# Minibinder variants against UPF0102 protein AKJ29_16375

The target is UPF0102 protein AKJ29_16375, from Paracoccaceae.

Target sequence: MSGKTSYLAGIAAENAVSVDYAQKGHDIAARRWRGKGGEIDLVAKDGDGFIFIEVKKARDFARAAERLTKRQLFRIYNAASEFVAQQPKGMLTPIRIDVALVNQFGERKIIENVSAY

Starting binder sequence: SERDEYLRKLVSRLVETYSIEELRAIVRRGQELMADAIKAGDEDAFYDIGLIVVYLMARLPDEQ

The predicted pose of the binder on its target:
């Protein structure tokens, strides 16, 4: 798969996932938000807190999940912390991290609350 | 990395060894251990267990 085709497939997956969250009542606060320590694919509102969503796509859900690495999870946490530091309650802002898995058919499996704290 | 590969192999062995209900119990225990790791300031444990939880949950059928 070419770099351009992979990029477009990633955008499509993120858009489908964003629609899923919006339909559950979670407005999208940011897309591809970039902090100093990392990037967040999608940020959705959850009451006075936020859901930080990492989107992983592969031919099946298990392979998609395995594309998540320890380093990436660490960077997601750092970026999420940086994002909430800008919010009114700062580091008291609730953080929830979800992993959205997308298979080759465009089906989604949402792993919610990977690290509720 | 070698650590990530180790965790993937560990998860594959768990799935081969345990039933779906047992794997769900392992996920719940993993989530409890993540909470403990945060309280202890043990970042390495937190991220390792977090990956195991994500890898396991991806292989489990959706509830309901």
């Amino acid at each position: 798969m070419s770099g351009k085709t992979s990029y477009l497939a990633g955008i499509a997956a993120e858009n489908a996932v964003s629609v899923d969250y919006a339909q559950k009542g979670h407005d999208i606060a940011a897309r591809r938000w970039r902090g100093k320590g990392g990037e967040i694919d999608l940020v959705a509102k959850d009451g006075d807190g936020f859901i930080f969503i990492e989107v992983k796509k592969a031919r099946d859900f298990a392979r998609a999940a395995e594309r998540l690495t320890k380093r990436q999870l660490f960077r997601i946490y750092n970026a999420a912390s940086e994002f909430v530091a800008q919010q009114p309650k700062g580091m008291l802002t609730p953080i929830r991290i979800d992993v959205a898995l997308v298979n080759q058919f465009g089906e989604r499996k949402i792993i919610e609350n990977v690290s509720a704290y | 990395s070698e650590r990530d590969e180790y965790l993937r192999k560990l998860v594959s062995r768990l799935v081969e060894t345990y039933s779906i209900e047992e794997l769900r119990a392992i996920v719940r225990r993993g989530q409890e251990l993540m909470a403990d790791a945060i309280k202890a300031g043990d970042e390495d444990a937190f991220y390792d267990i977090g990956l195991i939880v994500v890898y396991l949950m991806a292989r489990l059928p959706d509830e309901q």

Every structure and binding outcome here is a prediction, with no experimental measurement behind it.

## Near the binder's N-terminus

Problem 1. Binder D4, in the opening loop, rests against target T69. Does D4E improve complementarity at the interface?

Solution. No, predicted binding is about the same. E4 keeps the contact and adds a hydrogen bond to the backbone of target K70, but binder D48 stops packing against that lysine, so the changes may cancel. The starting design remains the current lead.

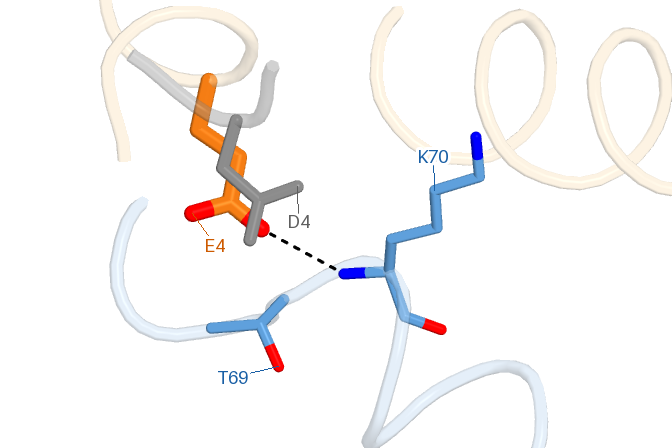
D4E beside target T69 and K70, with the old side chain in gray, the new one in orange and target residues in blue. In every panel, a dashed line is a polar contact in that particular model; only those that persist from model to model count as bonds in the text.

Problem 2. Binder R8, in helix 1, lies against target E66. Does R8Y strengthen or weaken the complex?

Solution. It weakens the modelled complex and is dropped. Y8 still meets target E66, while binder D48 loses its packing against target K70. A broad, rigid ring may fit poorly beside this glutamate.

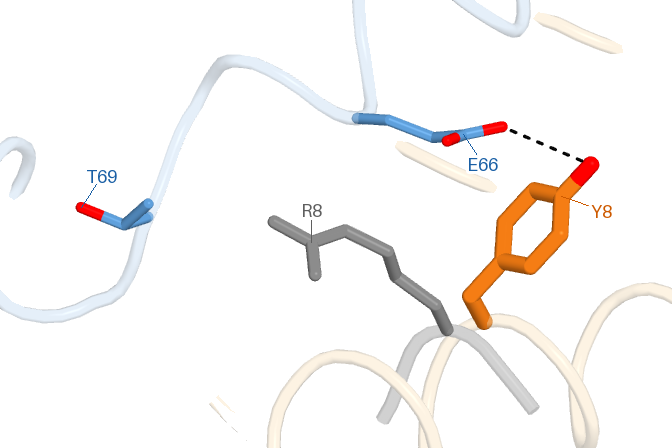
R8Y with target E66 and T69.

## Along helix 3

Problem 3. Binder Y55, in helix 3, lies over target A65 and E66 and hydrogen-bonds to the backbone of target L68. Will the target be bound less tightly after Y55L?

Solution. Yes, looser binding is predicted, so Y55 stays. The candidate has no reliable modelled position on the target. Leucine probably cannot cover the surface that the flat aromatic ring does.

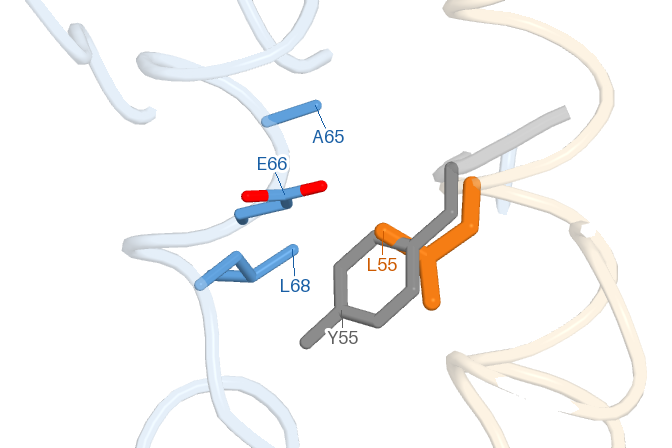
Y55L with target A65, E66 and L68.

Problem 4. Binder V54, in helix 3, sits against target L68, V99 and V114, while P61, in the following loop, grazes target K109. Do V54W and P61W together improve complementarity?

Solution. No, predicted binding worsens greatly, and neither mutation is kept. The complex cannot be modelled with confidence. Two large indole rings may crowd the interface, but this candidate cannot separate their effects.

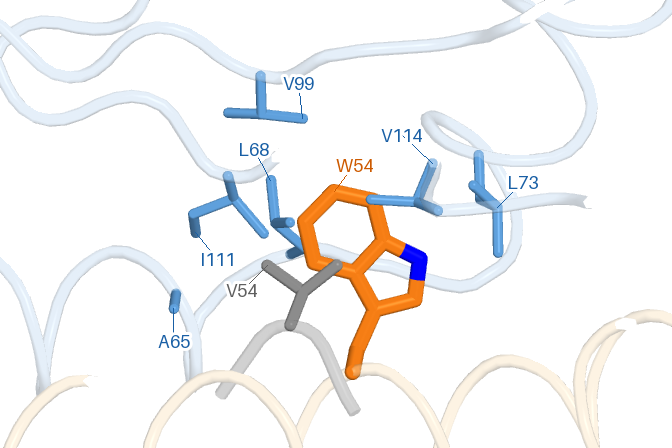
V54W among target A65, L68, L73, V99, I111 and V114.

Problem 5. Binder A58, in helix 3, is in light contact with target F61, A62, A65, L101, K109 and I111. Does A58L strengthen or weaken the complex?

Solution. It sharply weakens the predicted complex and is set aside. No dependable binding geometry emerges. Light contacts can suggest room to fill, but with neighbours all around, this site may hold little more than a methyl group.

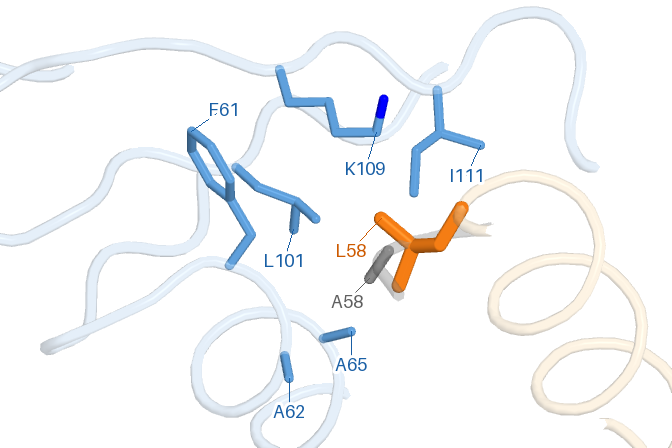
A58L among target F61, A62, A65, L101, K109 and I111.

Problem 6. Binder Y47, early in helix 3, presses against target K70, L73, F74 and Y77. Will the target be bound less tightly after Y47G?

Solution. No, tighter binding is predicted, and this candidate becomes the current lead. G47 only brushes target K70 and L73. Binder I38 now meets target Y77, binder E43 meets target F74, and binder Q31 hydrogen-bonds to the backbone of target N113, although binder D4, F46 and V54 give up some packing. Removing the ring may let the surrounding surfaces settle together, outweighing glycine's usual cost in a helix.

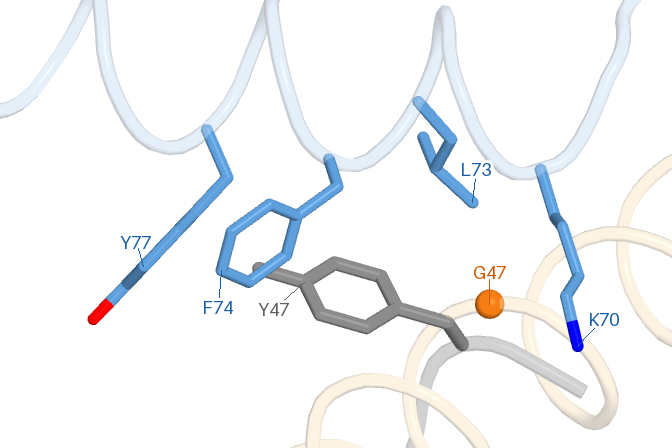
Y47G with target K70, L73, F74 and Y77.

Problem 7. In the current lead, binder Y55 still covers target A65 and E66 and bonds to the backbone of target L68. Does Y55K improve complementarity?

Solution. No, computed binding worsens, and tyrosine is retained. K55 forms a salt bridge with target E66 but loses the ring's contacts. An exposed charge pair, competing with water, is probably a poor exchange for aromatic packing.

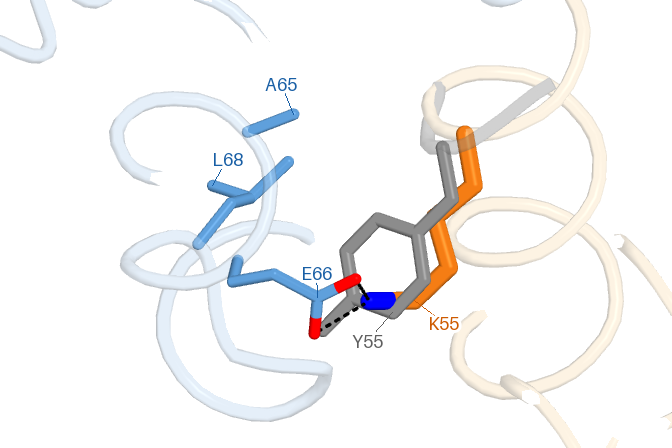
Y55K with target A65, E66 and L68.

Problem 8. Binder M57, late in helix 3, leans on target I111. Does M57D strengthen or weaken the complex?

Solution. It does neither in the prediction, so the current lead stands. D57 still touches target I111, and binder V54 regains contact with target V99. Tolerance of so different a residue suggests that methionine's hydrophobic length contributes little here.

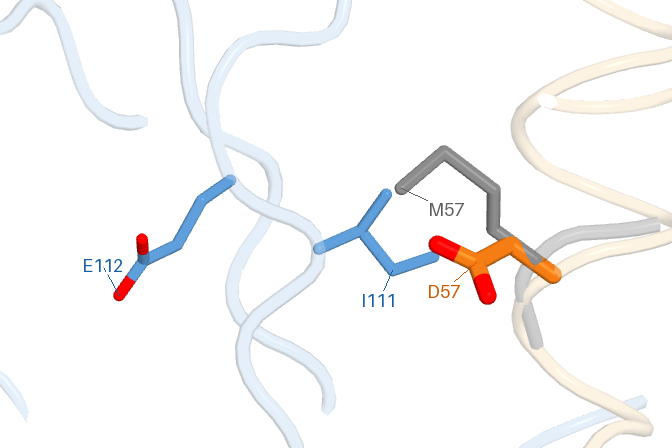
M57D with target I111 and E112.

## Where helix 1 meets target E66

Problem 9. Binder R8 rests on target E66, and binder R59, at the end of helix 3, skims target A62. Will the target be bound less tightly after R8F and R59I?

Solution. Yes, weaker binding is expected, and both mutations are dropped. F8 stays against target E66, I59 grazes target K109, and the backbone of binder A58 gains a hydrogen bond to that lysine. The result echoes R8Y and may reflect a poor site for rings, though R59I could also be responsible.

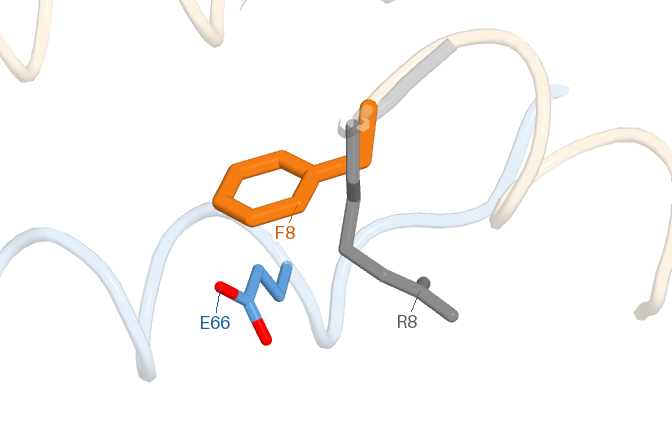
R8F beside target E66.

Problem 10. Binder R8 places a long, positively charged side chain against target E66. Does R8I improve complementarity?

Solution. Yes, predicted binding improves, and R8I joins Y47G in the current lead. I8 keeps the contact with target E66, and binder V54 reaches target V99. The gain comes despite binder F46 leaving target F74 and binder R59 approaching the like-charged target R63. Position 8 apparently needs no positive charge, and a compact aliphatic group may fit better than arginine or a ring.

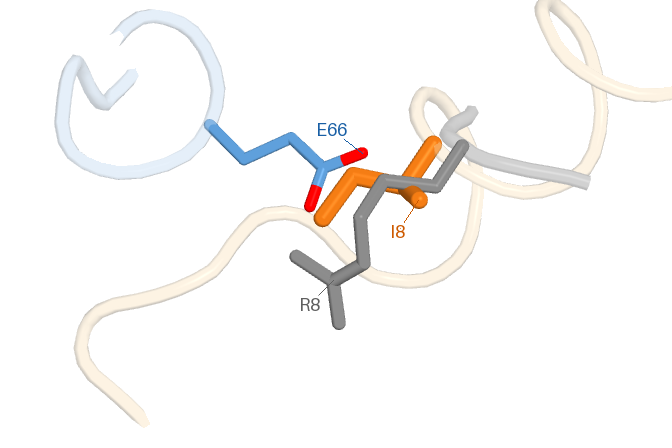
R8I beside target E66.

## Helix 3 and its surroundings

Problem 11. In helix 3, binder F46 contacts target L73, Y77 and S115, while binder G50 scarcely reaches target L73 and V114. Do F46I and G50V together strengthen or weaken the complex?

Solution. They strengthen the modelled complex, and both enter the current lead. I46 shifts to target Y117, and V50 nestles against target L73, V114 and S115. Further along, binder A58 meets target F61 and the backbone of binder M57 bonds to target K109, while helix 2 loses some contacts. Valine plausibly fills a hydrophobic gap left by glycine, but neither mutation is tested alone, so the credit belongs to the pair.

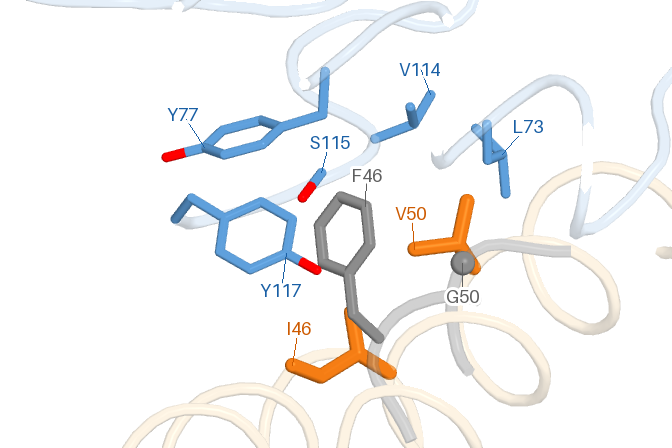
G50V and F46I with target L73, Y77, V114, S115 and Y117.

Problem 12. Binder Y55 contacts target A65, E66 and the L68 backbone, and binder D62, in the C-terminal loop, forms a salt bridge with target K109. Will the target be bound less tightly after Y55F and D62P?

Solution. No, about equally tight binding is predicted, and the pair is not adopted. F55 keeps the packing without the hydrogen bond, and P62 makes no lasting target contact. Set beside Y55L and Y55K, this suggests that the ring matters more than its hydroxyl, although new contacts, such as binder E43 with target Y117, may mask a loss.

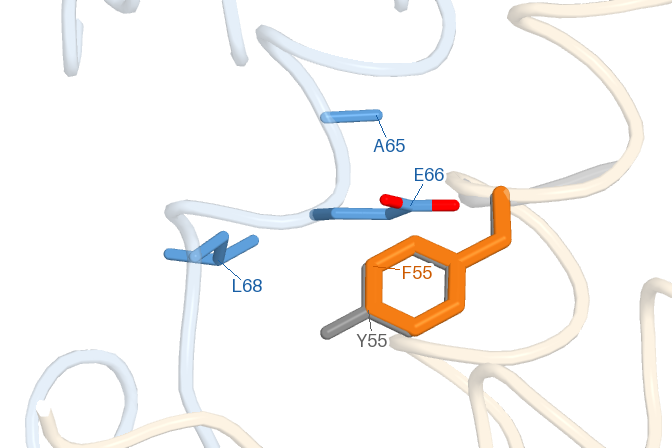
Y55F with target A65, E66 and L68.

Problem 13. Binder V54 now sits against target I111 and V114. Does V54W alone improve complementarity?

Solution. No, computed binding is far worse, so valine stays. The binder cannot be placed reliably on the target. Tryptophan is probably too large for this hydrophobic site, which could also account for the earlier result with V54W and P61W.

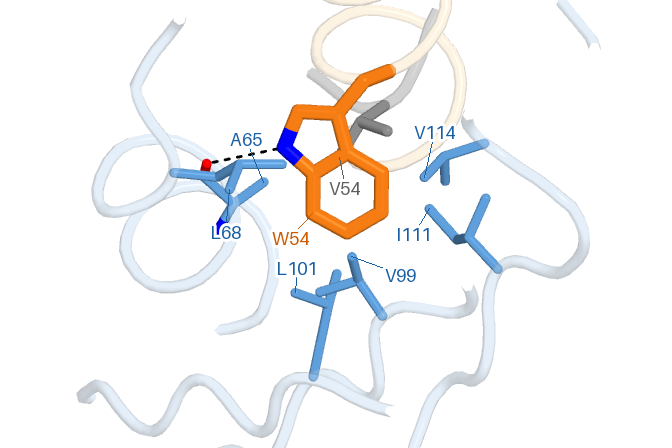
V54W among target A65, L68, V99, L101, I111 and V114.

Problem 14. Binder D62 pairs its negative charge with target K109. Does D62E strengthen or weaken the complex?

Solution. It does neither by prediction, and D62 is retained. The longer E62 touches target K109 without forming the salt bridge. That bridge, near a presumably mobile chain end, seems to add little.

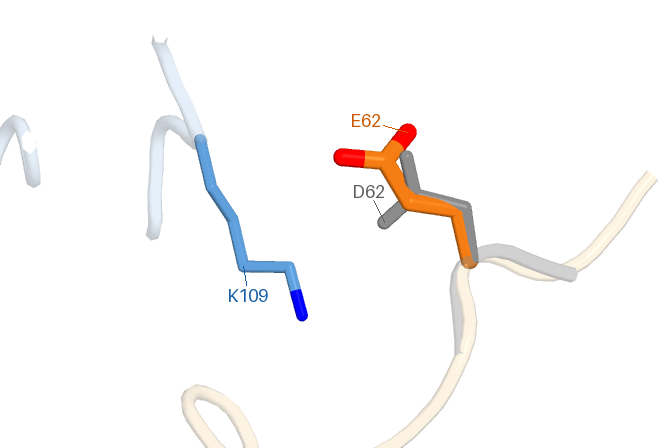
D62E beside target K109.

Problem 15. Binder I38, in helix 2, touches target A116, and binder A58 rests against target F61. Will the target be bound less tightly after I38M and A58M?

Solution. Yes, much looser binding is predicted, and neither mutation is carried forward. The model is too uncertain to assign new contacts. Crowding at position 58 would agree with A58L, but a contribution from I38M cannot be excluded.

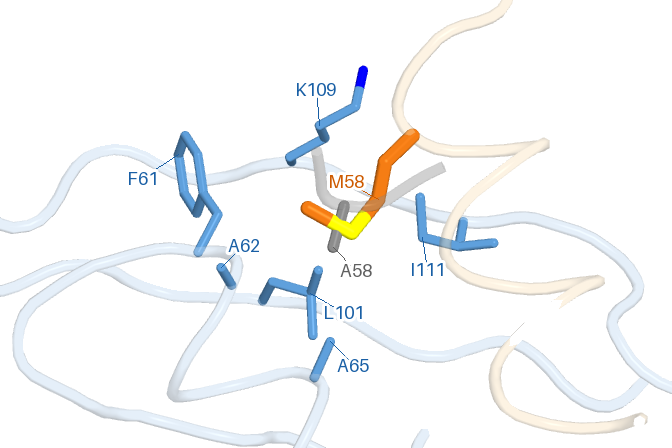
A58M among target F61, A62, A65, L101, K109 and I111.

## The rim of the interface

Problem 16. Binder P61, in the loop after helix 3, makes only glancing contact with target K109. Does P61A improve complementarity?

Solution. No, predicted binding is essentially unchanged, and proline stays. Binder A61 settles against target F61 and K109, but that lysine loses its hydrogen bonds to the backbone of binder M57 and L60 and its salt bridge with binder D62. New packing may simply offset the lost polar contacts.

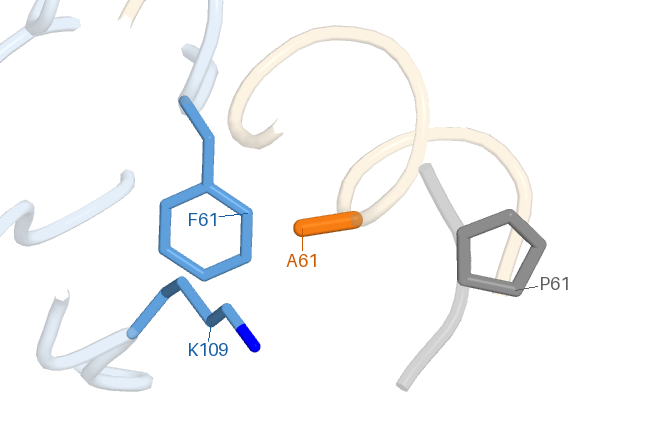
P61A with target F61 and K109.

Problem 17. Binder L7, in helix 1, just brushes target K70. Does L7E strengthen or weaken the complex?

Solution. It does neither in the model, and the current lead is unchanged. Despite its opposite charge, E7 forms no stable contact with target K70 or any other target residue. The position is probably too peripheral to matter much.

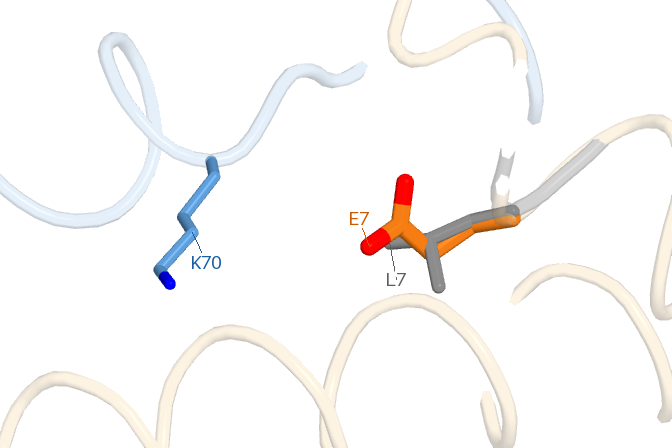
L7E with target K70.

## What the target wants from a binder

The best design overall carries R8I, F46I, Y47G and G50V. It is predicted to bind far better than the starting design, and its interface is modelled with confidence.

Final binder sequence: SERDEYLIKLVSRLVETYSIEELRAIVRRGQELMADAIKAGDEDAIGDIVLIVVYLMARLPDEQ

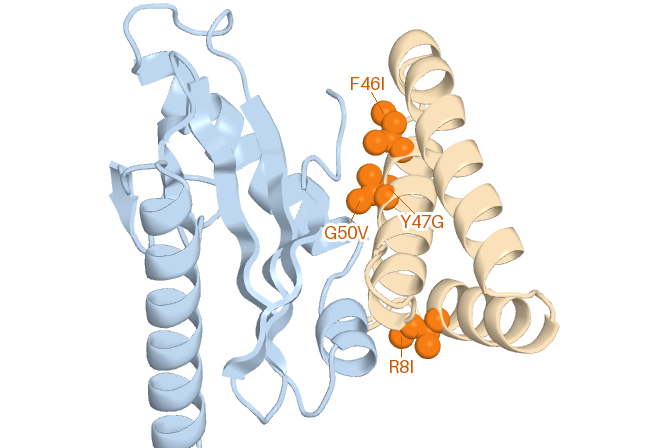
The whole final complex, with the target in pale blue, the binder in pale orange and side chains that differ from the start as orange spheres.

The predictions favor an interface carried by binder helix 3, with modestly sized hydrophobic side chains at its centre. Binder V50 covers target L73, V114 and S115, binder L51 lies along target L68, T69 and K70, and binder V54 meets target I111 and V114. Valine at position 50 is favored together with isoleucine at 46, and glycine is preferred to tyrosine at 47. Position 55 appears to need an aromatic ring over target A65 and E66, and position 58 a residue as small as alanine.

Around this centre, the predictions favor isoleucine at binder position 8, against target E66. Binder D44 and D48 form modelled salt bridges with target K70, although they, like L51, are never varied. Binder positions 4, 7, 57, 61 and 62 tolerate the mutations tried without a predicted gain.

The changes to avoid, according to the predictions, are an aromatic ring at binder position 8, loss of the ring at 55 and, above all, bulky side chains at 54 or 58.